Q: How can an antibody grip a largely helical surface where acidic and basic side chains mingle with small nonpolar patches? The site belongs to a bacterial antibiotic biosynthesis monooxygenase.

The target sequence is: MIALWVSVKIKPEKRAEFLEIIKHDAEHSVADEPGCFRFEVLEDSEEPNHFYFNEVYKDQDALAHHRTTPHFKLWADKNPELLAAPVGRTLANIEIAEHKH

The starting antibody Fv is: VH: EVQLQESGPSLVKPSQTLSLTCSVTGDSITSGFWSWIRKFPGNKLEYMGYISEFGYTSYHPSLKSRISITRDTSKNQHYLQLSSVTTEDTATYYCANLAKDYWGEGTLVTVSA VL: DIVLTQSPATLSVTPGDSVSLSCRASQSVDRALHWYQQKSHESPRLLIKYATELESGIPSRFSGSGSGTDFTLSINSVETEDFGMYFCQQSQKMPFTFGGGTKLEIK

The two are predicted to dock like this:
């Protein structure tokens, strides 16, 4: 399994639109994609409008599939209008996966 | 406006390596995944493989012993190499980004003795 | 590989007719099924993504339906510009695969 960690900074006036779009992306990613296991949207506890996405996929091919979905395309098409800074992306292998819920 | 353009030789001899370049303008190849697709005589399409924004590649299993997809991010180009070609590799070759519906114009490559 | 079987191979119609094109997958692709149009000497153009989502700039006479293994592209009132090849493509599993195509031609 792989994790894609995304860092985004959102224009303050675009916060509400961003949250609506990324909520749609996250919900449909988990519901509609067999290879998407997690899509969490986190806000930095000290910097307003700085968000992180914790996305977990089966493999790189599952991430490629995610990029073909309409929920991803909505985010991809709109994000230039929403972003205050370039998107940061880090890909990692999940080495330890302890989870309590 | 985003443009993808394939370039390379239109005629390749059997057993040689087919080499194509995709030049991308108007968007960066460091975002998304970038694919090669070919259309055979008779209108059959084959997805050959992709290179991701992280430099990872995934290939069609039937091609994986002969195919290489690479990139040069400083030139905003990605490349196809297909080794040991035969006449069955005669096709129109497209570079594409399927997620964004970007397609090149296609280039016909004929493999002939 | 997931095999996509398109039918009919050729569909001859008069402008103004309404038509349906079929794509059947050899195993479930859920909603990861896309429809492309390709006219002579042109690159493919995305019409419908993810089974039912109309791509921006595509006329509303095009629509898609289905999930799992059975999918349909519908064209209400075919126009002369609609003649050409139609392909389905799945993105559920690598390798991504295309259907064999349906040729829509003037009767």

A: It has to balance charge pairing against shape, since burying a polar group without a partner costs energy. All structures here are computed, and each effect reflects a model's rating of the interface, not a measurement. Numbering is sequential along each chain. Residues labelled heavy-chain or light-chain are the antibody's, and the others are the target's.

Q: Heavy-chain Ser31, in CDR-H1, only grazes Arg89. What does Ser31Asp do?

A: It comes out ahead in the prediction and becomes the parent sequence. The aspartate forms a salt bridge with Arg89, while heavy-chain Glu53 loses its own. One bridge replaces another, so the contacts don't clearly explain the gain.

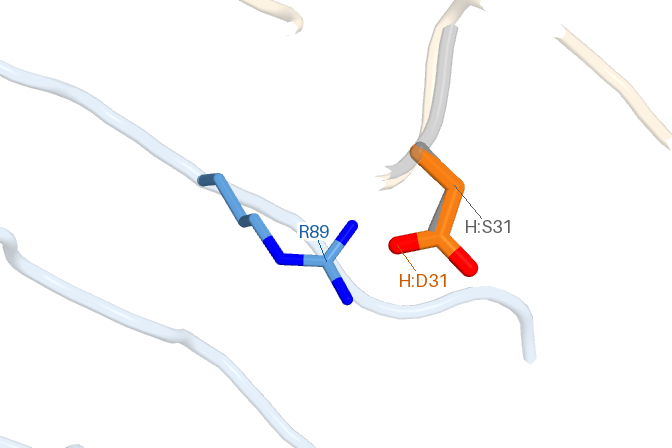
Heavy-chain Ser31Asp beside Arg89, with the old side chain gray, the new one orange and target residues blue. In every panel, a dashed line is a polar contact in that particular model; the description keeps to bonds found in a majority of the models.

Q: What about heavy-chain Gly32Arg + Phe33Leu + Tyr50Phe + Tyr56Ser? Gly32 brushes Arg67, and Phe33 rests on Ala64, Arg67 and Thr68. Tyr50 hydrogen-bonds to Gln60 and Asp61 and meets Ala64, while Tyr56 lies against Gln60 and Leu91.

A: Predicted affinity decreases sharply. The model cannot place this variant reliably, and no single replacement can be blamed.

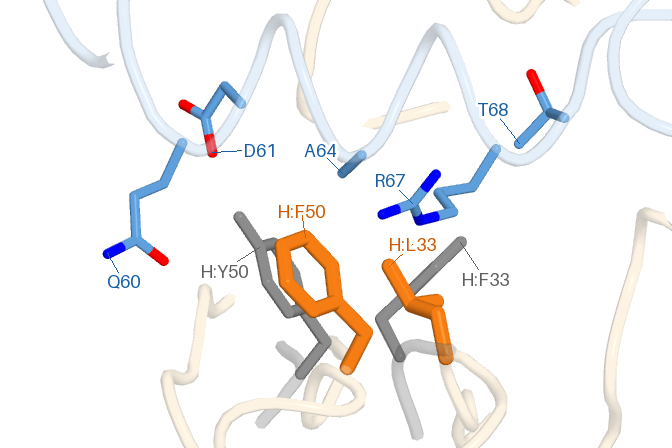
Heavy-chain Tyr50Phe and Phe33Leu with Gln60, Asp61, Ala64, Arg67 and Thr68.

Q: And heavy-chain Phe33His alone, at that contact with Ala64, Arg67 and Thr68?

A: It is much less likely to bind, by the model, and has no dependable pose. Histidine's smaller, more polar ring may be a poor match for these methyl groups and the arginine's hydrocarbon stem.

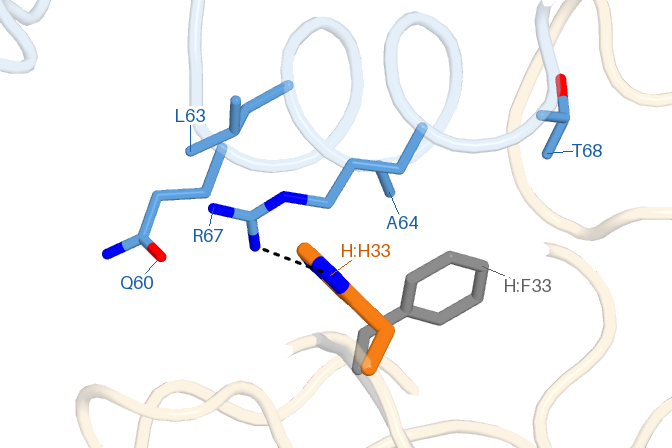
Heavy-chain Phe33His near Ala64, Arg67 and Thr68.

Q: Heavy-chain Gly32 hardly reaches Arg67. How does Gly32Val fare?

A: Predicted affinity increases, and it carries forward. Valine nestles against Arg67 and Phe72, probably filling space that glycine leaves empty. Heavy-chain Phe54 adds Thr90 and light-chain Lys49 adds Pro70, though heavy-chain Phe33 lets go of Thr68.

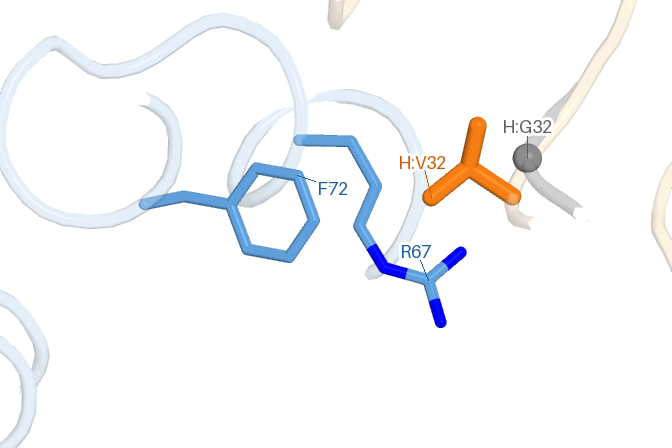
Heavy-chain Gly32Val with Arg67 and Phe72.

Q: Consider heavy-chain Tyr50Thr + Tyr56Ser with light-chain Tyr50Arg + Ser91Val. The heavy-chain tyrosines touch Asp61, Ala64 and Gln60. Light-chain Tyr50 covers His65, Thr69 and Pro70, and light-chain Ser91 hydrogen-bonds to His65 and Thr68.

A: This variant falls far behind in the prediction. Neither new heavy-chain residue holds a contact, the arginine misses Thr69, and the valine loses the hydrogen bond to Thr68. Removing three aromatic rings plausibly costs too much packing.

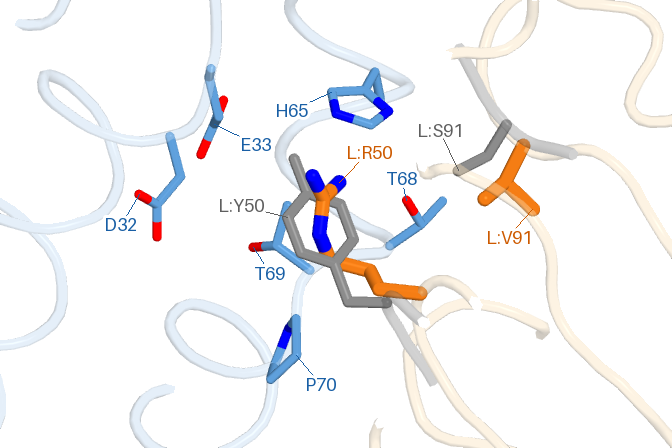
Light-chain Tyr50Arg and Ser91Val with His65, Thr68, Thr69 and Pro70.

Q: Heavy-chain Glu53, in CDR-H2, forms a salt bridge with Arg67. What follows from Glu53Ala?

A: It is predicted to be strongly deleterious, with no convincing pose. Alanine cannot offset the arginine's charge, which suggests that this pair anchors the interface.

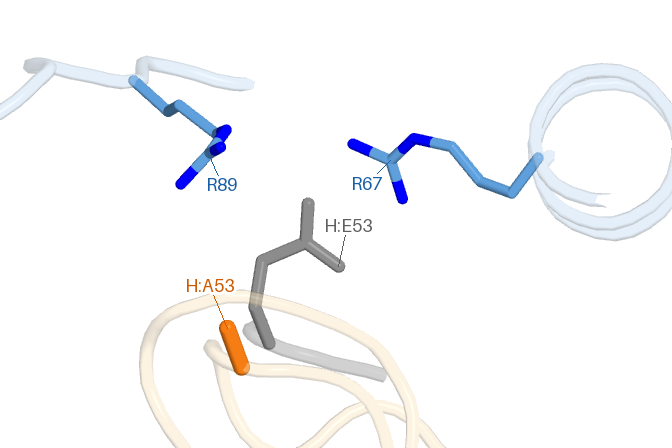
Heavy-chain Glu53Ala, laid onto the parent's pose, with Arg67 and Arg89.

Q: Heavy-chain Asp31 pairs with Arg89. What happens with Asp31Asn?

A: The replacement is predicted to be neutral, and aspartate stays. Asparagine only skims Arg89, so this salt bridge appears dispensable.

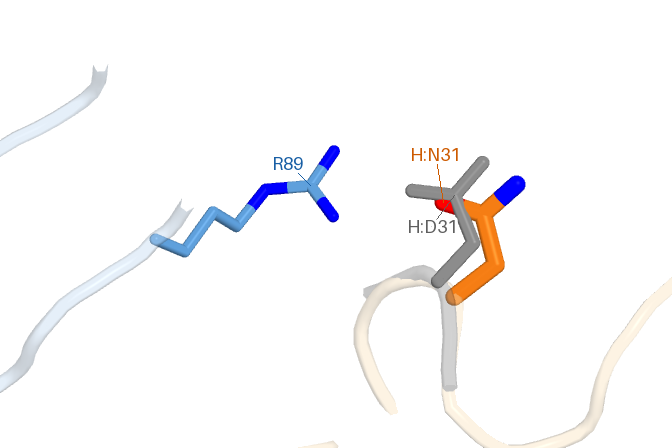
Heavy-chain Asp31Asn beside Arg89.

Q: Heavy-chain Tyr50 hydrogen-bonds to Asp61 and leans on Ala64. What of Tyr50Gly?

A: Predicted affinity decreases. Glycine makes no lasting contact, and although light-chain Met94 reaches Ala64, heavy-chain Phe33 loses Ala64 and Arg67, and heavy-chain Ser58 loses Asp61. Deleting the whole side chain may unsettle its neighbors.

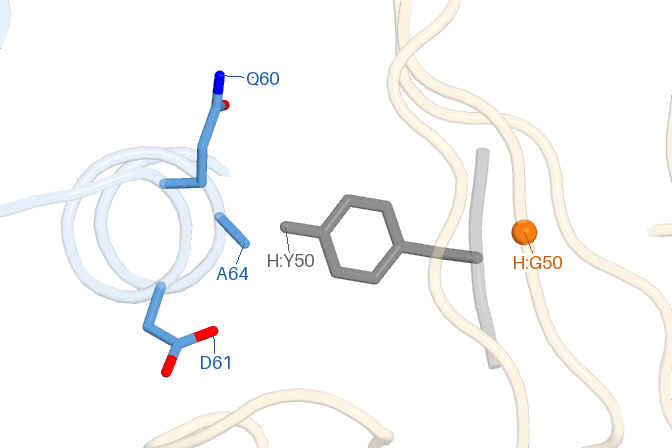
Heavy-chain Tyr50Gly with Gln60, Asp61 and Ala64.

Q: Heavy-chain Phe54 sits on the target's strands, against Leu4, Arg89, Thr90 and Leu91. How does Phe54Arg compare?

A: By the model, it is far less likely to bind, and its placement is uncertain. A positive charge presumably suits neither the two leucines nor the neighboring Arg89.

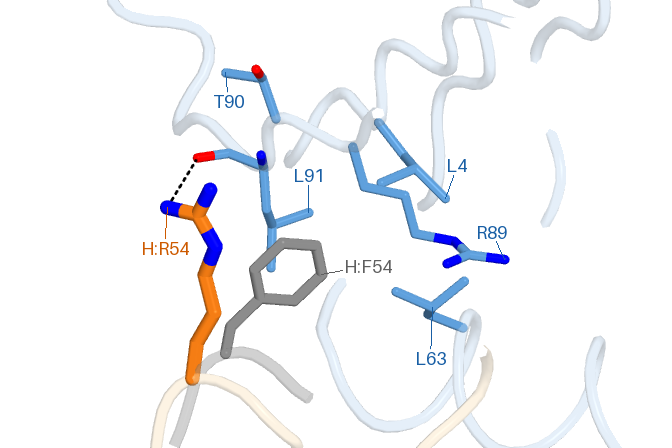
Heavy-chain Phe54Arg with Leu4, Arg89, Thr90 and Leu91.

Q: Light-chain Lys49, a framework residue, contacts Pro70 and Lys73. What does Lys49Met do?

A: It is predicted to be beneficial and joins the parent sequence. Methionine keeps both contacts and adds Thr69, likely offering similar reach without charge repulsion from Lys73. Light-chain His34 also meets Thr68, although light-chain Glu55 now lies near the like-charged Asp77.

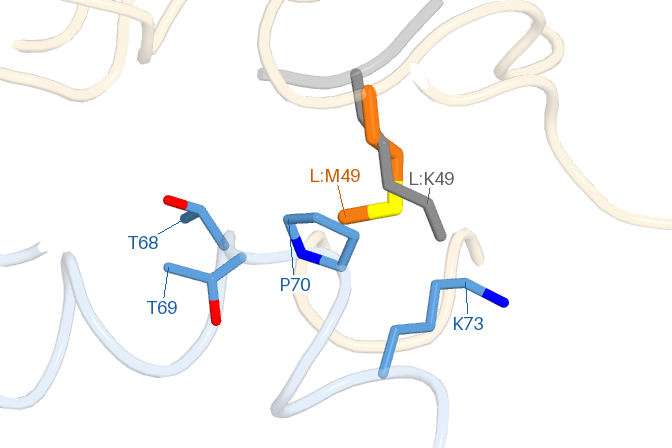
Light-chain Lys49Met with Thr68, Thr69, Pro70 and Lys73.

Q: Take heavy-chain Phe33Ile + Tyr56Arg with light-chain Tyr50Leu + Ser91Tyr. The heavy-chain residues touch Arg67 and Gln60, respectively. Light-chain Tyr50 spans His65, Thr69 and Pro70, and light-chain Ser91 bonds to His65 and Thr68.

A: The combination comes out behind in the prediction. Isoleucine shifts to Ala64 and arginine to Leu91. Both light-chain positions keep some packing but lose their hydrogen bonds, which may outweigh new backbone bonds elsewhere to Gln60 and Lys73.

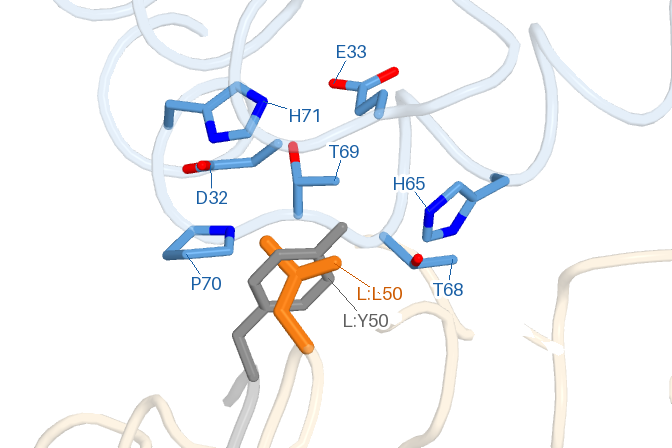
Light-chain Tyr50Leu with His65, Thr68, Thr69 and Pro70.

Q: Heavy-chain Ala99, in CDR-H3, touches Arg67. What about Ala99Gln?

A: This variant is less likely to bind, by the model. Glutamine keeps Arg67 and adds Phe72, and heavy-chain Lys100 reaches Ala76, so the contacts don't account for the decline.

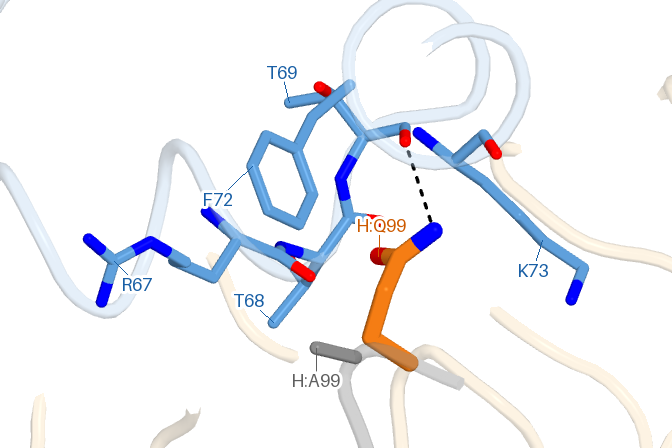
Heavy-chain Ala99Gln with Arg67 and Phe72.

Q: Light-chain Asp30, in CDR-L1, lightly brushes Pro34. Does Asp30Glu matter?

A: Predicted affinity is essentially unchanged, and it is not kept. The longer acid still makes only glancing contact with Pro34.

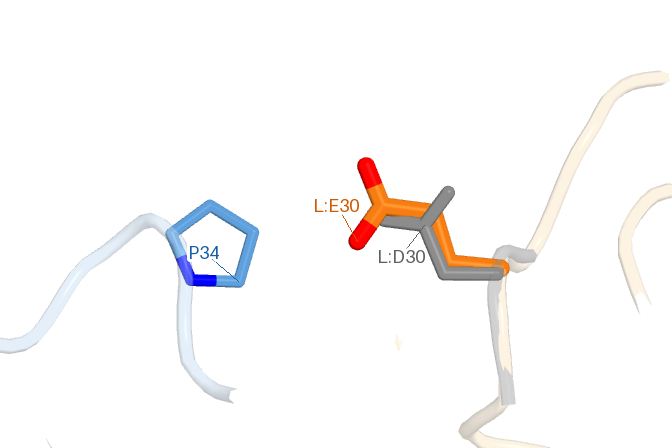
Light-chain Asp30Glu beside Pro34.

Q: Light-chain Tyr50, in CDR-L2, hydrogen-bonds to His65 and lies across it, Thr69 and Pro70. What comes of Tyr50Val?

A: The prediction puts it far behind. Valine retains only Pro70, and light-chain Met49 loses Thr69. Light-chain Ser91 gains a bond to His65, but that apparently cannot replace a broad ring with a polar tip.

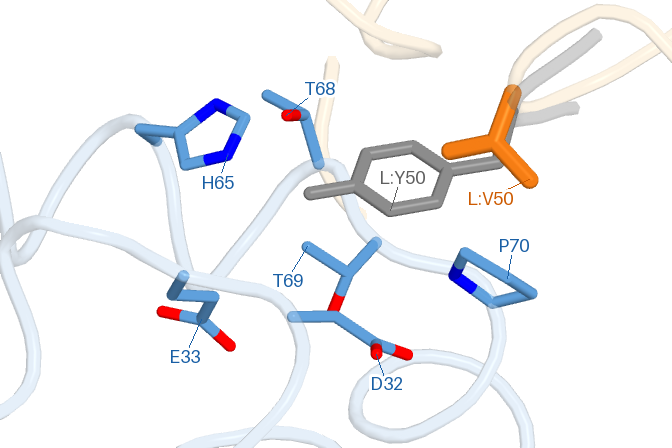
Light-chain Tyr50Val with His65, Thr69 and Pro70.

Q: Light-chain Gln92, in CDR-L3, scarcely meets Pro34 and His65. And Gln92Asn?

A: It comes out level in the prediction, so the parent sequence stands. The shorter amide just grazes His65, probably too little to matter.

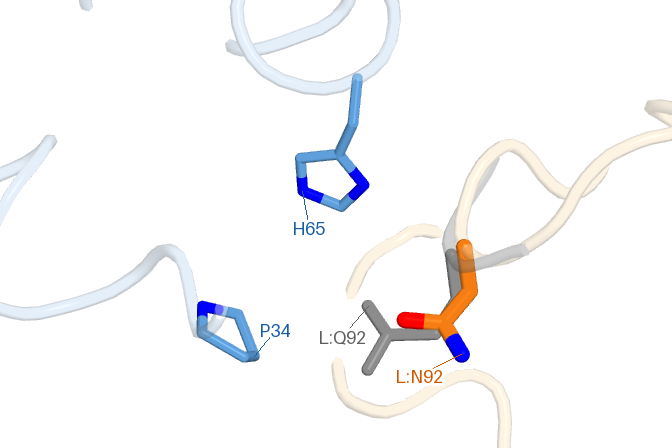
Light-chain Gln92Asn with Pro34 and His65.

Q: What about heavy-chain Tyr50Leu + Glu53Tyr + Ala99Met + Lys100Phe? Tyr50 contacts Gln60, Asp61 and Ala64, Glu53 pairs with Arg67, Ala99 touches Arg67, and Lys100 skims Lys73.

A: Together they are predicted to be highly deleterious, and no reliable pose emerges. Losing the glutamate could be enough, judging by Glu53Ala, but the other replacements may contribute.

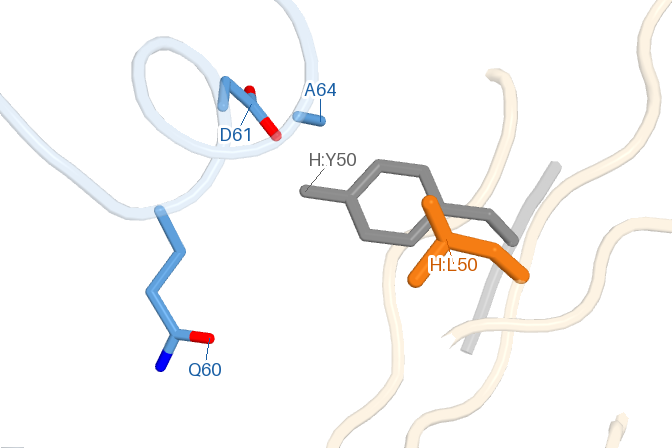
Heavy-chain Tyr50Leu, laid onto the parent's pose, with Gln60, Asp61 and Ala64.

Q: In the current parent sequence, heavy-chain Asp31 holds no consistent contact. What does reverting with Asp31Ser do?

A: Predicted affinity hardly moves, and aspartate remains. Serine's backbone hydrogen-bonds to Arg89, and in this setting the charge seems optional.

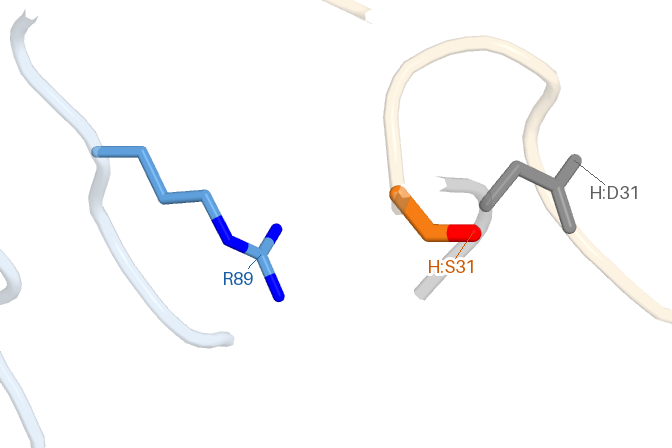
Heavy-chain Asp31Ser beside Arg89.

Q: Consider heavy-chain Tyr50Glu with light-chain Asp30Glu + Gln92Asn + Met94Gln. The tyrosine contacts Gln60, Asp61 and Ala64. Light-chain Asp30 and Gln92 brush Pro34, the latter also His65, and light-chain Met94 rests on Asp61.

A: This variant is more likely to bind, by the model, and becomes the parent sequence. Light-chain Glu30 settles against Pro34 and His65, light-chain Asn92 hydrogen-bonds to His65, and light-chain Gln94 meets Ala64 while its backbone bonds to Asp61. Heavy-chain Glu50 has no stable contact, and heavy-chain Tyr56, Ser58 and Ala99 lose theirs.

The grip seems to shift toward the light chain. Asp30Glu and Gln92Asn are each neutral alone, and no single replacement can be credited.

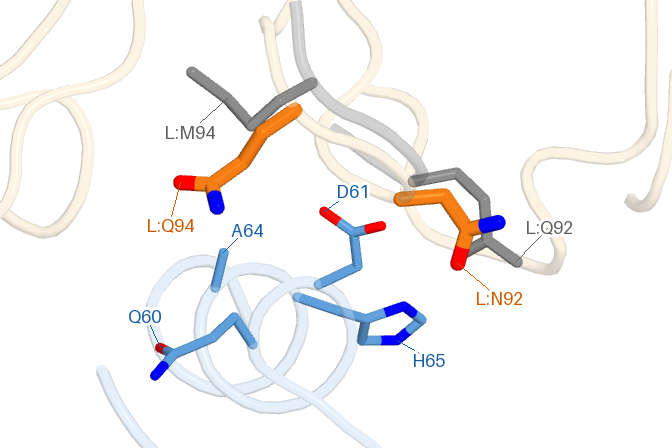
Light-chain Met94Gln and Gln92Asn with Gln60, Asp61, Ala64 and His65, the old binder laid onto the new pose.

Q: Which design is best overall?

A: That last variant, which comes out far ahead of the start in the prediction, with a confidently modelled interface. It carries heavy-chain Ser31Asp + Gly32Val + Tyr50Glu and light-chain Asp30Glu + Lys49Met + Gln92Asn + Met94Gln.

Its sequence is: VH: EVQLQESGPSLVKPSQTLSLTCSVTGDSITDVFWSWIRKFPGNKLEYMGEISEFGYTSYHPSLKSRISITRDTSKNQHYLQLSSVTTEDTATYYCANLAKDYWGEGTLVTVSA VL: DIVLTQSPATLSVTPGDSVSLSCRASQSVERALHWYQQKSHESPRLLIMYATELESGIPSRFSGSGSGTDFTLSINSVETEDFGMYFCQQSNKQPFTFGGGTKLEIK

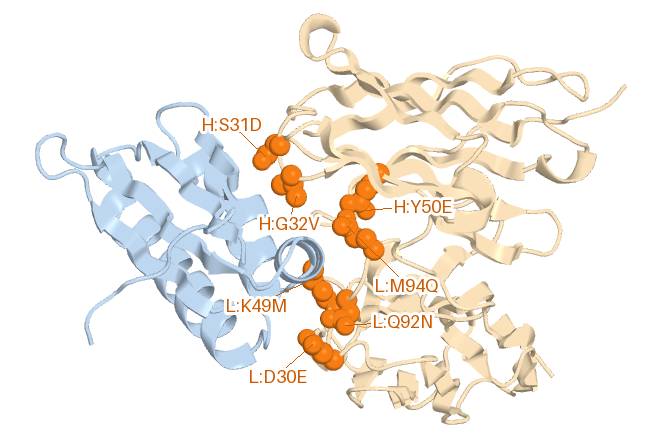
The final complex, with the target pale blue, the binder pale orange and side chains that differ from the start as orange spheres.

Q: What does this target want from a binder?

A: Around Arg67, the predictions favor an acid at heavy-chain 53, a phenylalanine at heavy-chain 33 and a compact hydrophobe at heavy-chain 32 that also reaches Phe72. The Leu4 and Leu91 patch suits a nonpolar ring at heavy-chain 54. Along His65 to Lys73, they favor tyrosine at light-chain 50 and an uncharged, flexible side chain at light-chain 49. Polar residues at light-chain 91, 92 and 94 supply hydrogen bonds to Thr68, His65 and Asp61, though their separate value is unproven. Heavy-chain 31 tolerates several small polar residues.

The predictions argue against removing the acid facing Arg67, putting histidine at heavy-chain 33 or a positive charge at heavy-chain 54, and shrinking light-chain Tyr50. They also disfavor glycine at heavy-chain 50 and glutamine at heavy-chain 99, where extra contacts bring no gain.